Designing a helical minibinder against MsrB

The site on bacterial peptide methionine sulfoxide reductase MsrB poses a problem of mixed chemistry. It consists mostly of loops, where aromatic side chains lie among acidic and basic ones. A binder must cover nonpolar surface while leaving nearby charges with water or a partner.

Target sequence: MDDKKTADDLKARLSPLEYEVTQCSATEPPFRNAFWNHHESGIYVDVVSGEPLFSSTHKFDSGTGWPSFIQPIEPANVTEHADDAYGMRRTEVRSTGADSHLGHVFPDGPGPTGLRYCINSASLRFVPVSKLAEEGYGKYAALFETSK

Starting binder, 93 residues: DLEKEFYELYDIFYEFLRSEASKDPEIRELYEEIKKMTGEEREEFAETFKEAWINAMKEAEKKEKLSKKERLKIAIKVGLEELKEFLKKRRKR

In silico complex, binder last:
């Protein structure tokens, strides 16, 4: 009963695509999503809970048509789950707080982590650097400071 | 439905190219070429690949459904064929 009411509340708050991705593990279209070619400085937070998930400083162009990151902004804010659905093992990534489906992580990334977090834009809300303090994310402002 | 499933298979296809590039010179060439594509070219490729795979699945599943593993095999075959053809057309421009 509470679960059905919670699902109705999420459907009222989320767009249909946001709901299908985060709650039903759907995959959004490549190249037709908000962040695949997005380069503004800021952080990406869970569209459901607002928990911080990724930083633009970790974002790179993967060529896949989805936004890609070399690591989460906070390791504790994501969880990993085995996914064997097609006979090829993948690792699903979900948010810790909201348990939103985010996407998958692969061991083929650039940089020191060797990882590629391939994330659905519909699971994310973007907070630009200019809004970090206002929206309660001020602790992340230091990520965007340049040395003199 | 097939369109929603395709987007997941497209992601898996990209991983296939990347993982096999170290083992197969032909796949390495394809992987390097797809990395050079513009966003518009990548979107165009993805759409032709989607259409080809959906059509192949409609034909293959006329009598009964295939397993997810078999559906992925068709996606890999179709994806490689479509990428090779897409690159031929790009070279002629």
């Amino acid at each position: 009963m509470d679960d059905k009411k919670t699902a109705d509340d999420l459907k009222a708050r989320l767009s249909p695509l946001e709901y299908e991705v985060t709650q039903c593990s759907a995959t959004e279209p490549p190249f037709r999503n908000a962040f695949w070619n997005h380069h503004e400085s800021g952080i990406y937070v869970d569209v459901v809970s607002g928990e911080p998930l990724f930083s633009s400083t970790h974002k790179f162009d993967s060529g896949t048509g989805w936004p890609s990151f070399i690591q989460p902004i906070e390791p504790a804010n994501v969880t990993e789950h085995a996914d064997d659905a097609y006979g090829m093992r993948r690792t699903e990534v979900r948010s810790t707080g909201a348990d939103s489906h985010l996407g998958h992580v692969f061991p083929d990334g650039p940089g020191p982590t060797g990882l590629r977090y391939c994330i659905n834009s519909a699971s994310l809300r973007f907070v630009p650097v200019s809004k970090l303090a206002e929206e309660g994310y001020g602790k992340y402002a230091a990520l965007f400071e340049t040395s003199k | 439905d097939l369109e929603k499933e395709f987007y997941e298979l497209y992601d898996i296809f990209y991983e296939f190219l990347r993982s096999e590039a170290s083992k197969d010179p032909e796949i390495r060439e394809l992987y390097e070429e797809i990395k050079k594509m513009t966003g518009e070219e990548r979107e165009e490729f993805a759409e032709t690949f989607k259409e080809a795979w959906i059509n192949a699945m409609k034909e293959a599943e006329k009598k009964e459904k295939l397993s997810k593993k078999e559906r992925l095999k068709i996606a890999i075959k179709v994806g490689l064929e479509e990428l090779k053809e897409f690159l031929k057309k790009r070279r002629k421009r």

All structures and binding changes here are computed, and none has been checked by measurement.

At the start, the binder's first helix makes most of the contacts, reaching target Pro30, Trp66, Tyr86 and Arg90. Its third helix faces target Phe31 and Arg32, and its fourth meets target Tyr86. Each design modifies the running best, initially this starting binder.

1. D11M versus the running best: the predicted advantage goes to the variant. In the first helix, binder Asp11 lies against target Trp66 and Phe106 and forms a salt bridge with Arg90. Methionine gives up the bridge but keeps the aromatic contacts. Plausibly, stripping water from a carboxylate beside these rings costs more than the bridge repays. The edit is kept.

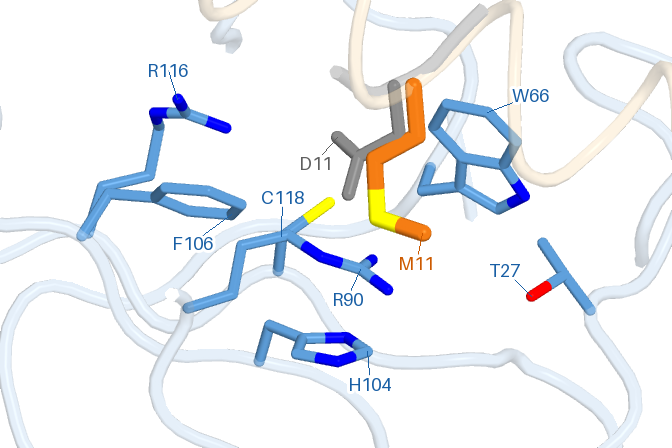
D11M, with the old side chain gray, the new one orange and target residues blue, including Trp66, Arg90 and Phe106. The close-ups each come from a single predicted structure, whose polar contacts are dashed; the text goes by what most predictions agree on, which may be fewer bonds.

2. For I12H/K68Q, the predicted outcome is a large loss of affinity. Binder Ile12 rests against target Tyr86, Met88 and Arg90, while Lys68, in the fourth helix, also meets Tyr86. The variant cannot be placed reliably, so its contacts are unknown. Polar histidine may suit that patch poorly, but the edits are not separated here. The pair is discarded.

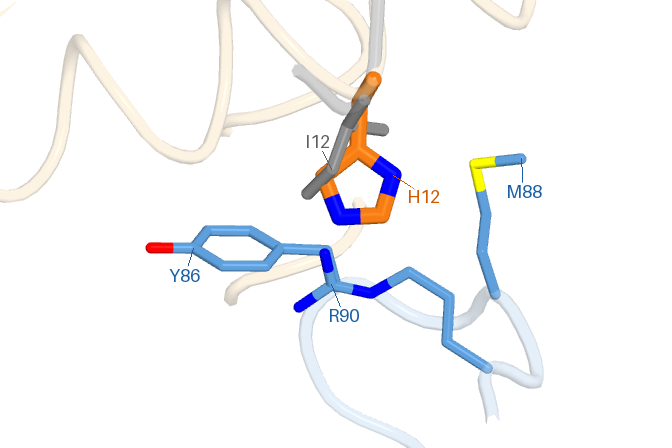
I12H with target Tyr86, Met88 and Arg90.

3. The G39V variant's modelled affinity is higher than that of the running best. Gly39, in the binder's third helix, only grazes target Phe31 and Trp36. Valine supplies a nonpolar side chain that settles against Trp36, which probably outweighs the contact lost between binder Met11 and target Phe106. Val39 is carried forward.

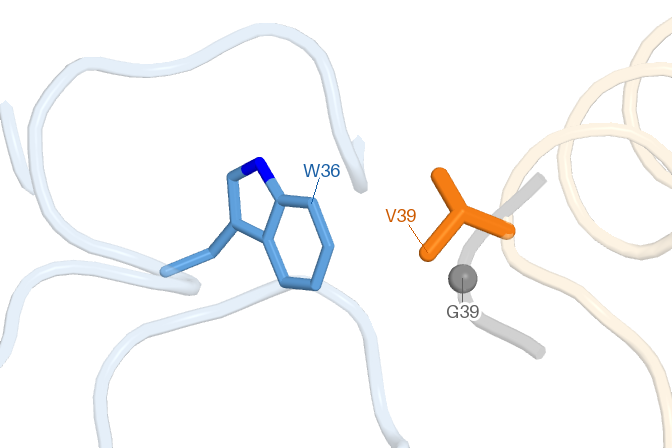
G39V beside target Trp36.

4. As for Y10V, the binder is predicted to end up binding worse. Tyrosine and valine at this first-helix position both touch target Pro30 and Trp66, though the smaller valine presumably covers them less fully. Elsewhere, binder Tyr14 gains contact with Trp66, and binder Arg42 loses its hydrogen bond to the backbone of target Gly63. Tyr10 stays.

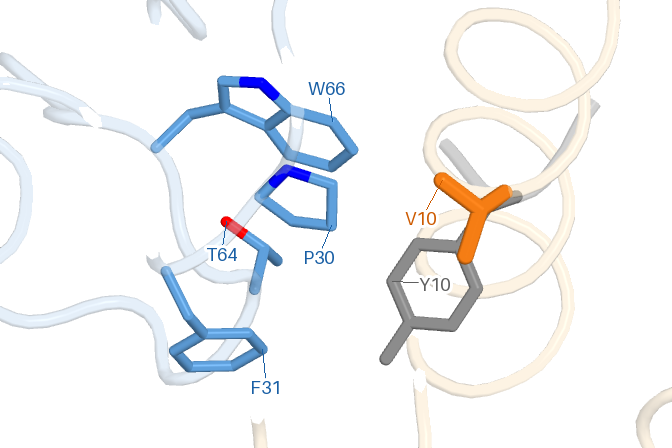
Y10V among target Pro30, Phe31, Thr64 and Trp66.

5. The binder is changed by I12M/R42L, and computed binding improves. Binder Met12 keeps isoleucine's contacts with target Tyr86 and Arg90 and adds Met88, which Ile12 misses in the running best. Binder Leu42 gives up arginine's hydrogen bond to target Gly63 but stays against Phe31. A flexible thioether and an uncharged neighbour for an aromatic ring both make chemical sense, and either could be responsible. Both are kept.

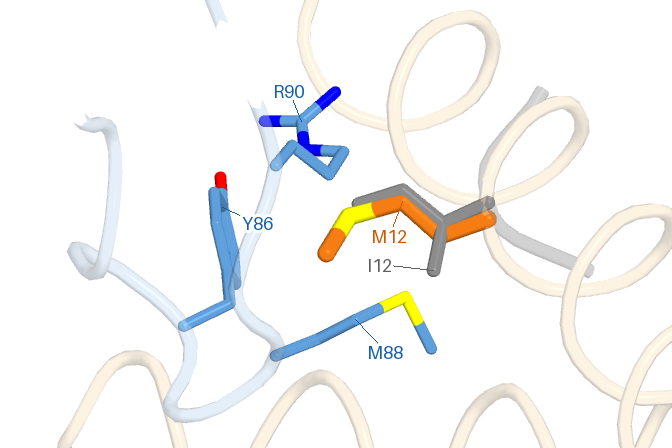
I12M with target Tyr86, Met88 and Arg90.

6. K4Y/Y7G/R18Y/K68W versus the running best: the running best has a large predicted advantage. Binder Tyr7 lies along the target loop from Thr27 to Pro30, which glycine scarcely reaches. The new tyrosines at binder positions 4 and 18 touch target Glu20 and Asp108, respectively, but cannot retain the salt bridges to them. Binder Trp68 gains a hydrogen bond to the backbone of target Tyr86, apparently too little compensation. All four edits are dropped.

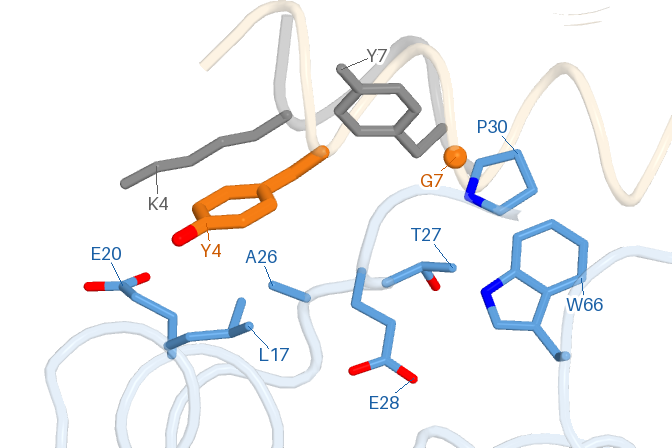
Y7G and K4Y with target Leu17, Glu20, Thr27, Glu28 and Pro30.

7. For E8K/E43R, the predicted outcome is essentially unchanged affinity. Replacing binder Glu8 removes both a salt bridge with target Arg90 and a repulsion from Asp83, and the lysine hydrogen-bonds to the backbone of target Ser25. Binder Arg43 keeps contact with target Phe31 and adds a hydrogen bond to its backbone. Gains and losses may cancel. The running best stands.

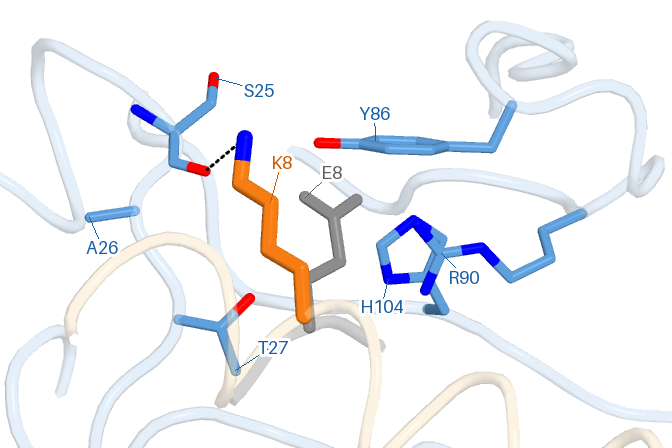
E8K with target Ser25, Thr27, Tyr86 and Arg90.

8. The F16Y/I34Y/V39G/K68Q variant is expected to have higher affinity than the running best. Binder Gln68 stays against target Tyr86, and its amide adds a hydrogen bond to that residue's backbone. Binder Tyr16 and Tyr34 make little or no target contact, while the return to Gly39 gives up close contact with target Phe31 and Trp36. Elsewhere, binder Tyr10, Met11 and Glu47 pick up target Phe31, Phe106 and Arg32, respectively. No edit can take sole credit, but K68Q is tolerated here, which casts suspicion on His12 in design 2. All four are carried forward.

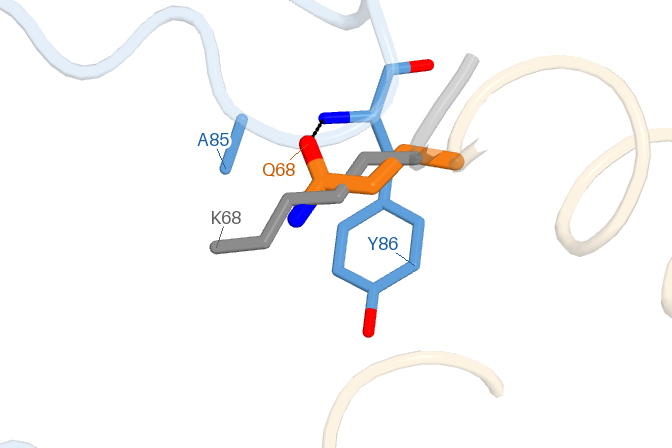
K68Q beside target Ala85 and Tyr86.

9. As for R71H, the binder is modelled to bind about as well as before. Arg71, in its fourth helix, has no lasting target contact, whereas histidine leans on target Tyr86. That ring already has several binder neighbours, so another may add little. The edit is not retained.

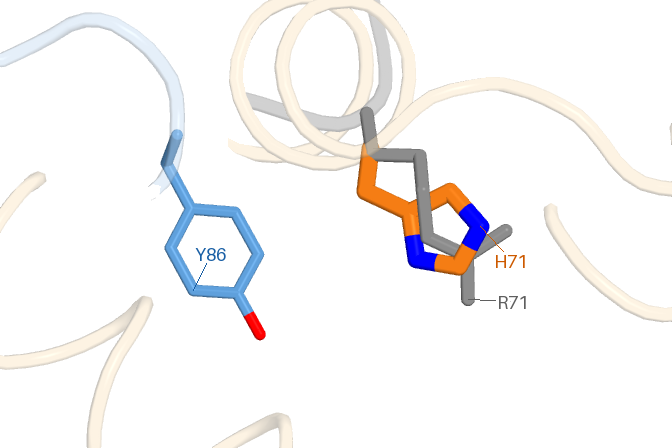
R71H beside target Tyr86.

10. The binder is changed by Y31F/E43R/A46S/E47D, and stronger predicted binding follows. Binder Arg43 hydrogen-bonds to the backbone of target Phe31, although it trades a salt bridge with Arg32 for a nearby like charge. Binder Asp47 preserves its position's bridge to Arg32 and may temper that repulsion. The binder's own Phe31 and Ser46 make no steady target contact. Since E43R also appears in the neutral design 7, any benefit from it may depend on context. The whole set is kept.

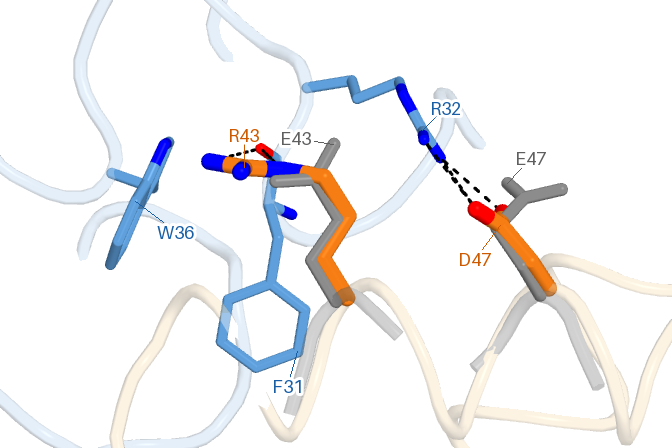
E43R and E47D with target Phe31, Arg32 and Trp36.

11. K4R/Y7N/Y14H/L42V versus the running best: the prediction favors the running best. Binder Arg4 still pairs with target Glu20, His14 still meets target Thr64, and Val42 still meets target Phe31. Binder Asn7 follows the same target loop as tyrosine and even hydrogen-bonds to the Thr27 backbone. These contacts do not explain the loss, though the smaller side chains at 7, 14 and 42 may bury less surface. None is kept.

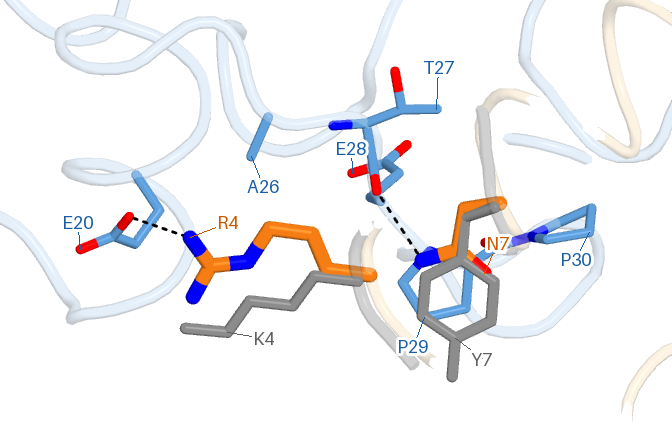
Y7N and K4R with target Glu20 and the stretch from Ala26 to Pro30.

12. For E5G/E8L, the computed outcome is a loss of affinity. Binder Glu5 lies against target Tyr86 and hydrogen-bonds to it, while glycine does neither and may also loosen the first helix. Binder Leu8 reaches Tyr86 and avoids the repulsion from target Asp83, but forfeits the salt bridge with Arg90. The new nonpolar contact seems not to replace the polar ones. Both glutamates stay.

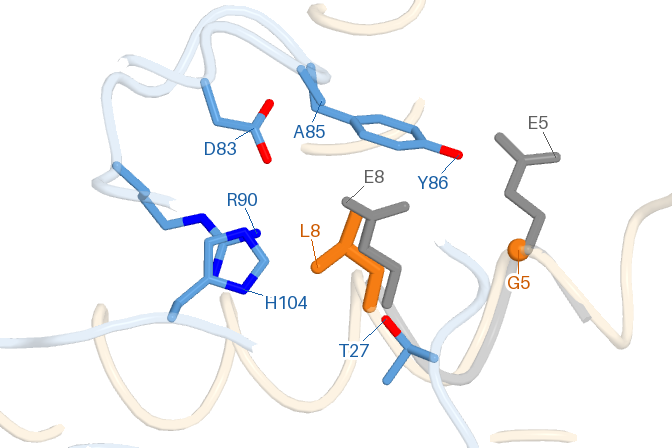
E8L and E5G with target Asp83, Tyr86 and Arg90.

13. The M11G/Y34P variant's predicted affinity exceeds that of the running best. Binder Met11 sits against target Trp66 and Phe106, whereas glycine only brushes Trp66. In the binder's second helix, Pro34 loses tyrosine's faint contact with target Gly63. The contacts offer no explanation, and both new residues usually destabilize helices. The result does fit the idea that design 1 benefits from removing aspartate more than from adding methionine. Both edits are kept.

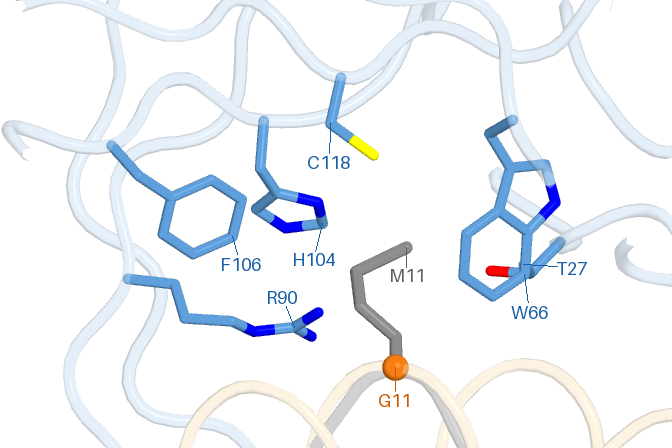
M11G with target Trp66, Arg90, His104 and Phe106.

14. As for Y7H/L9I/E15D/D47S, the binder is expected to bind far worse. Binder Ser47 loses the salt bridge with target Arg32, possibly leaving the repulsion between Arg32 and binder Arg43 unbalanced. The shorter Asp15 retains target Phe106 and the bridge to Arg116 but no longer reaches Met88. Binder His7 keeps its loop contacts and hydrogen-bonds to the backbone of target Thr27, while Ile9 stays on target Tyr86. The blame cannot be apportioned, and the set is dropped.

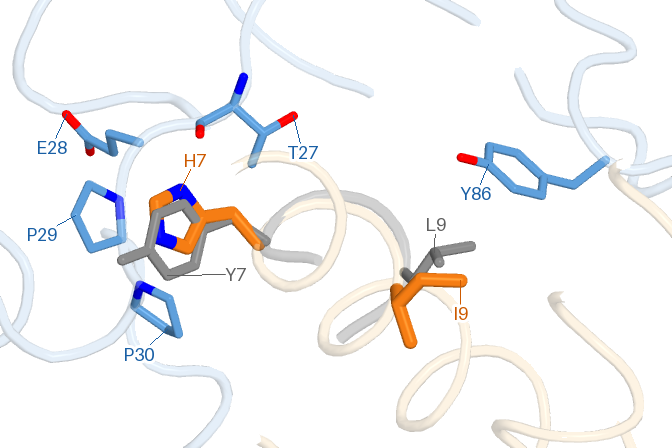
Y7H and L9I with target Thr27 to Pro30 and Tyr86.

15. The binder is changed by K4Y/E5Q/R18K/K69R, with no clear net effect on predicted binding. Binder Tyr4 exchanges a salt bridge for surface contact with target Glu20 and Ala26, and Gln5 loses the hydrogen bond to target Tyr86. Binder Lys18 keeps the bridge to target Asp108, and Arg69 stays against target Gly87. A new hydrogen bond from binder Tyr14 to the backbone of target Ser62 may offset the losses. K4Y alone therefore seems unlikely to explain design 6. The running best is retained.

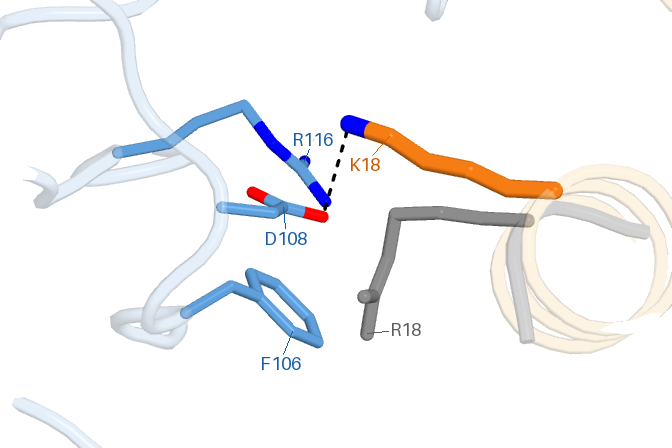
R18K with target Phe106, Asp108 and Arg116.

The overall best is design 13, predicted to bind far better than the start and modelled with a confident interface. Its net edits are D11G/I12M/F16Y/Y31F/I34P/R42L/E43R/A46S/E47D/K68Q.

Final sequence: DLEKEFYELYGMFYEYLRSEASKDPEIRELFEEPKKMTGEELREFSDTFKEAWINAMKEAEKKEKLSQKERLKIAIKVGLEELKEFLKKRRKR

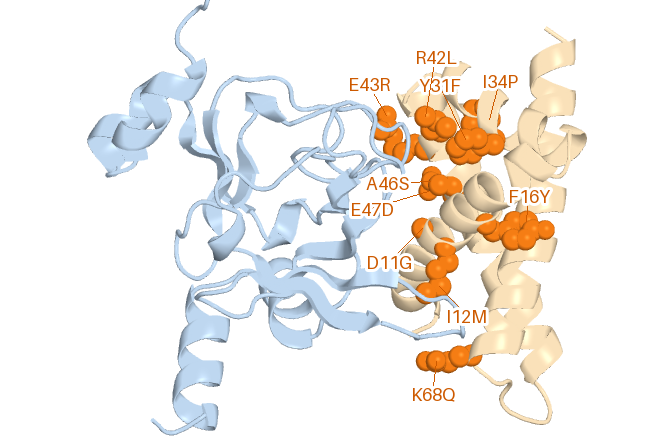
The final complex, with the target pale blue, the binder pale orange and side chains that differ from the start as orange spheres.

The predictions favor an interface carried by the binder's first helix. They favor tyrosine at 10 against target Pro30 and Trp66 and, judging from combined edits, tyrosine at 7 along target Thr27 to Pro30 and methionine at 12 against target Tyr86, Met88 and Arg90. Binder position 11 appears to prefer an uncharged residue, which need not be large. Around these, the favored binder keeps glutamates at 5, 8 and 15 for target Tyr86, Arg90 and Arg116, and a positive charge at 18 for target Asp108.

On the supporting helices, where the evidence also comes from combined edits, the predictions favor nonpolar Leu42 and hydrogen-bonding Arg43 at target Phe31, an acid at 47 for target Arg32, and the amide of Gln68 for the backbone of target Tyr86. They disfavor aspartate at binder position 11, valine at 10, probably histidine at 12, and combinations that shrink Tyr7, remove the acid at 47 or strip both Glu5 and Glu8.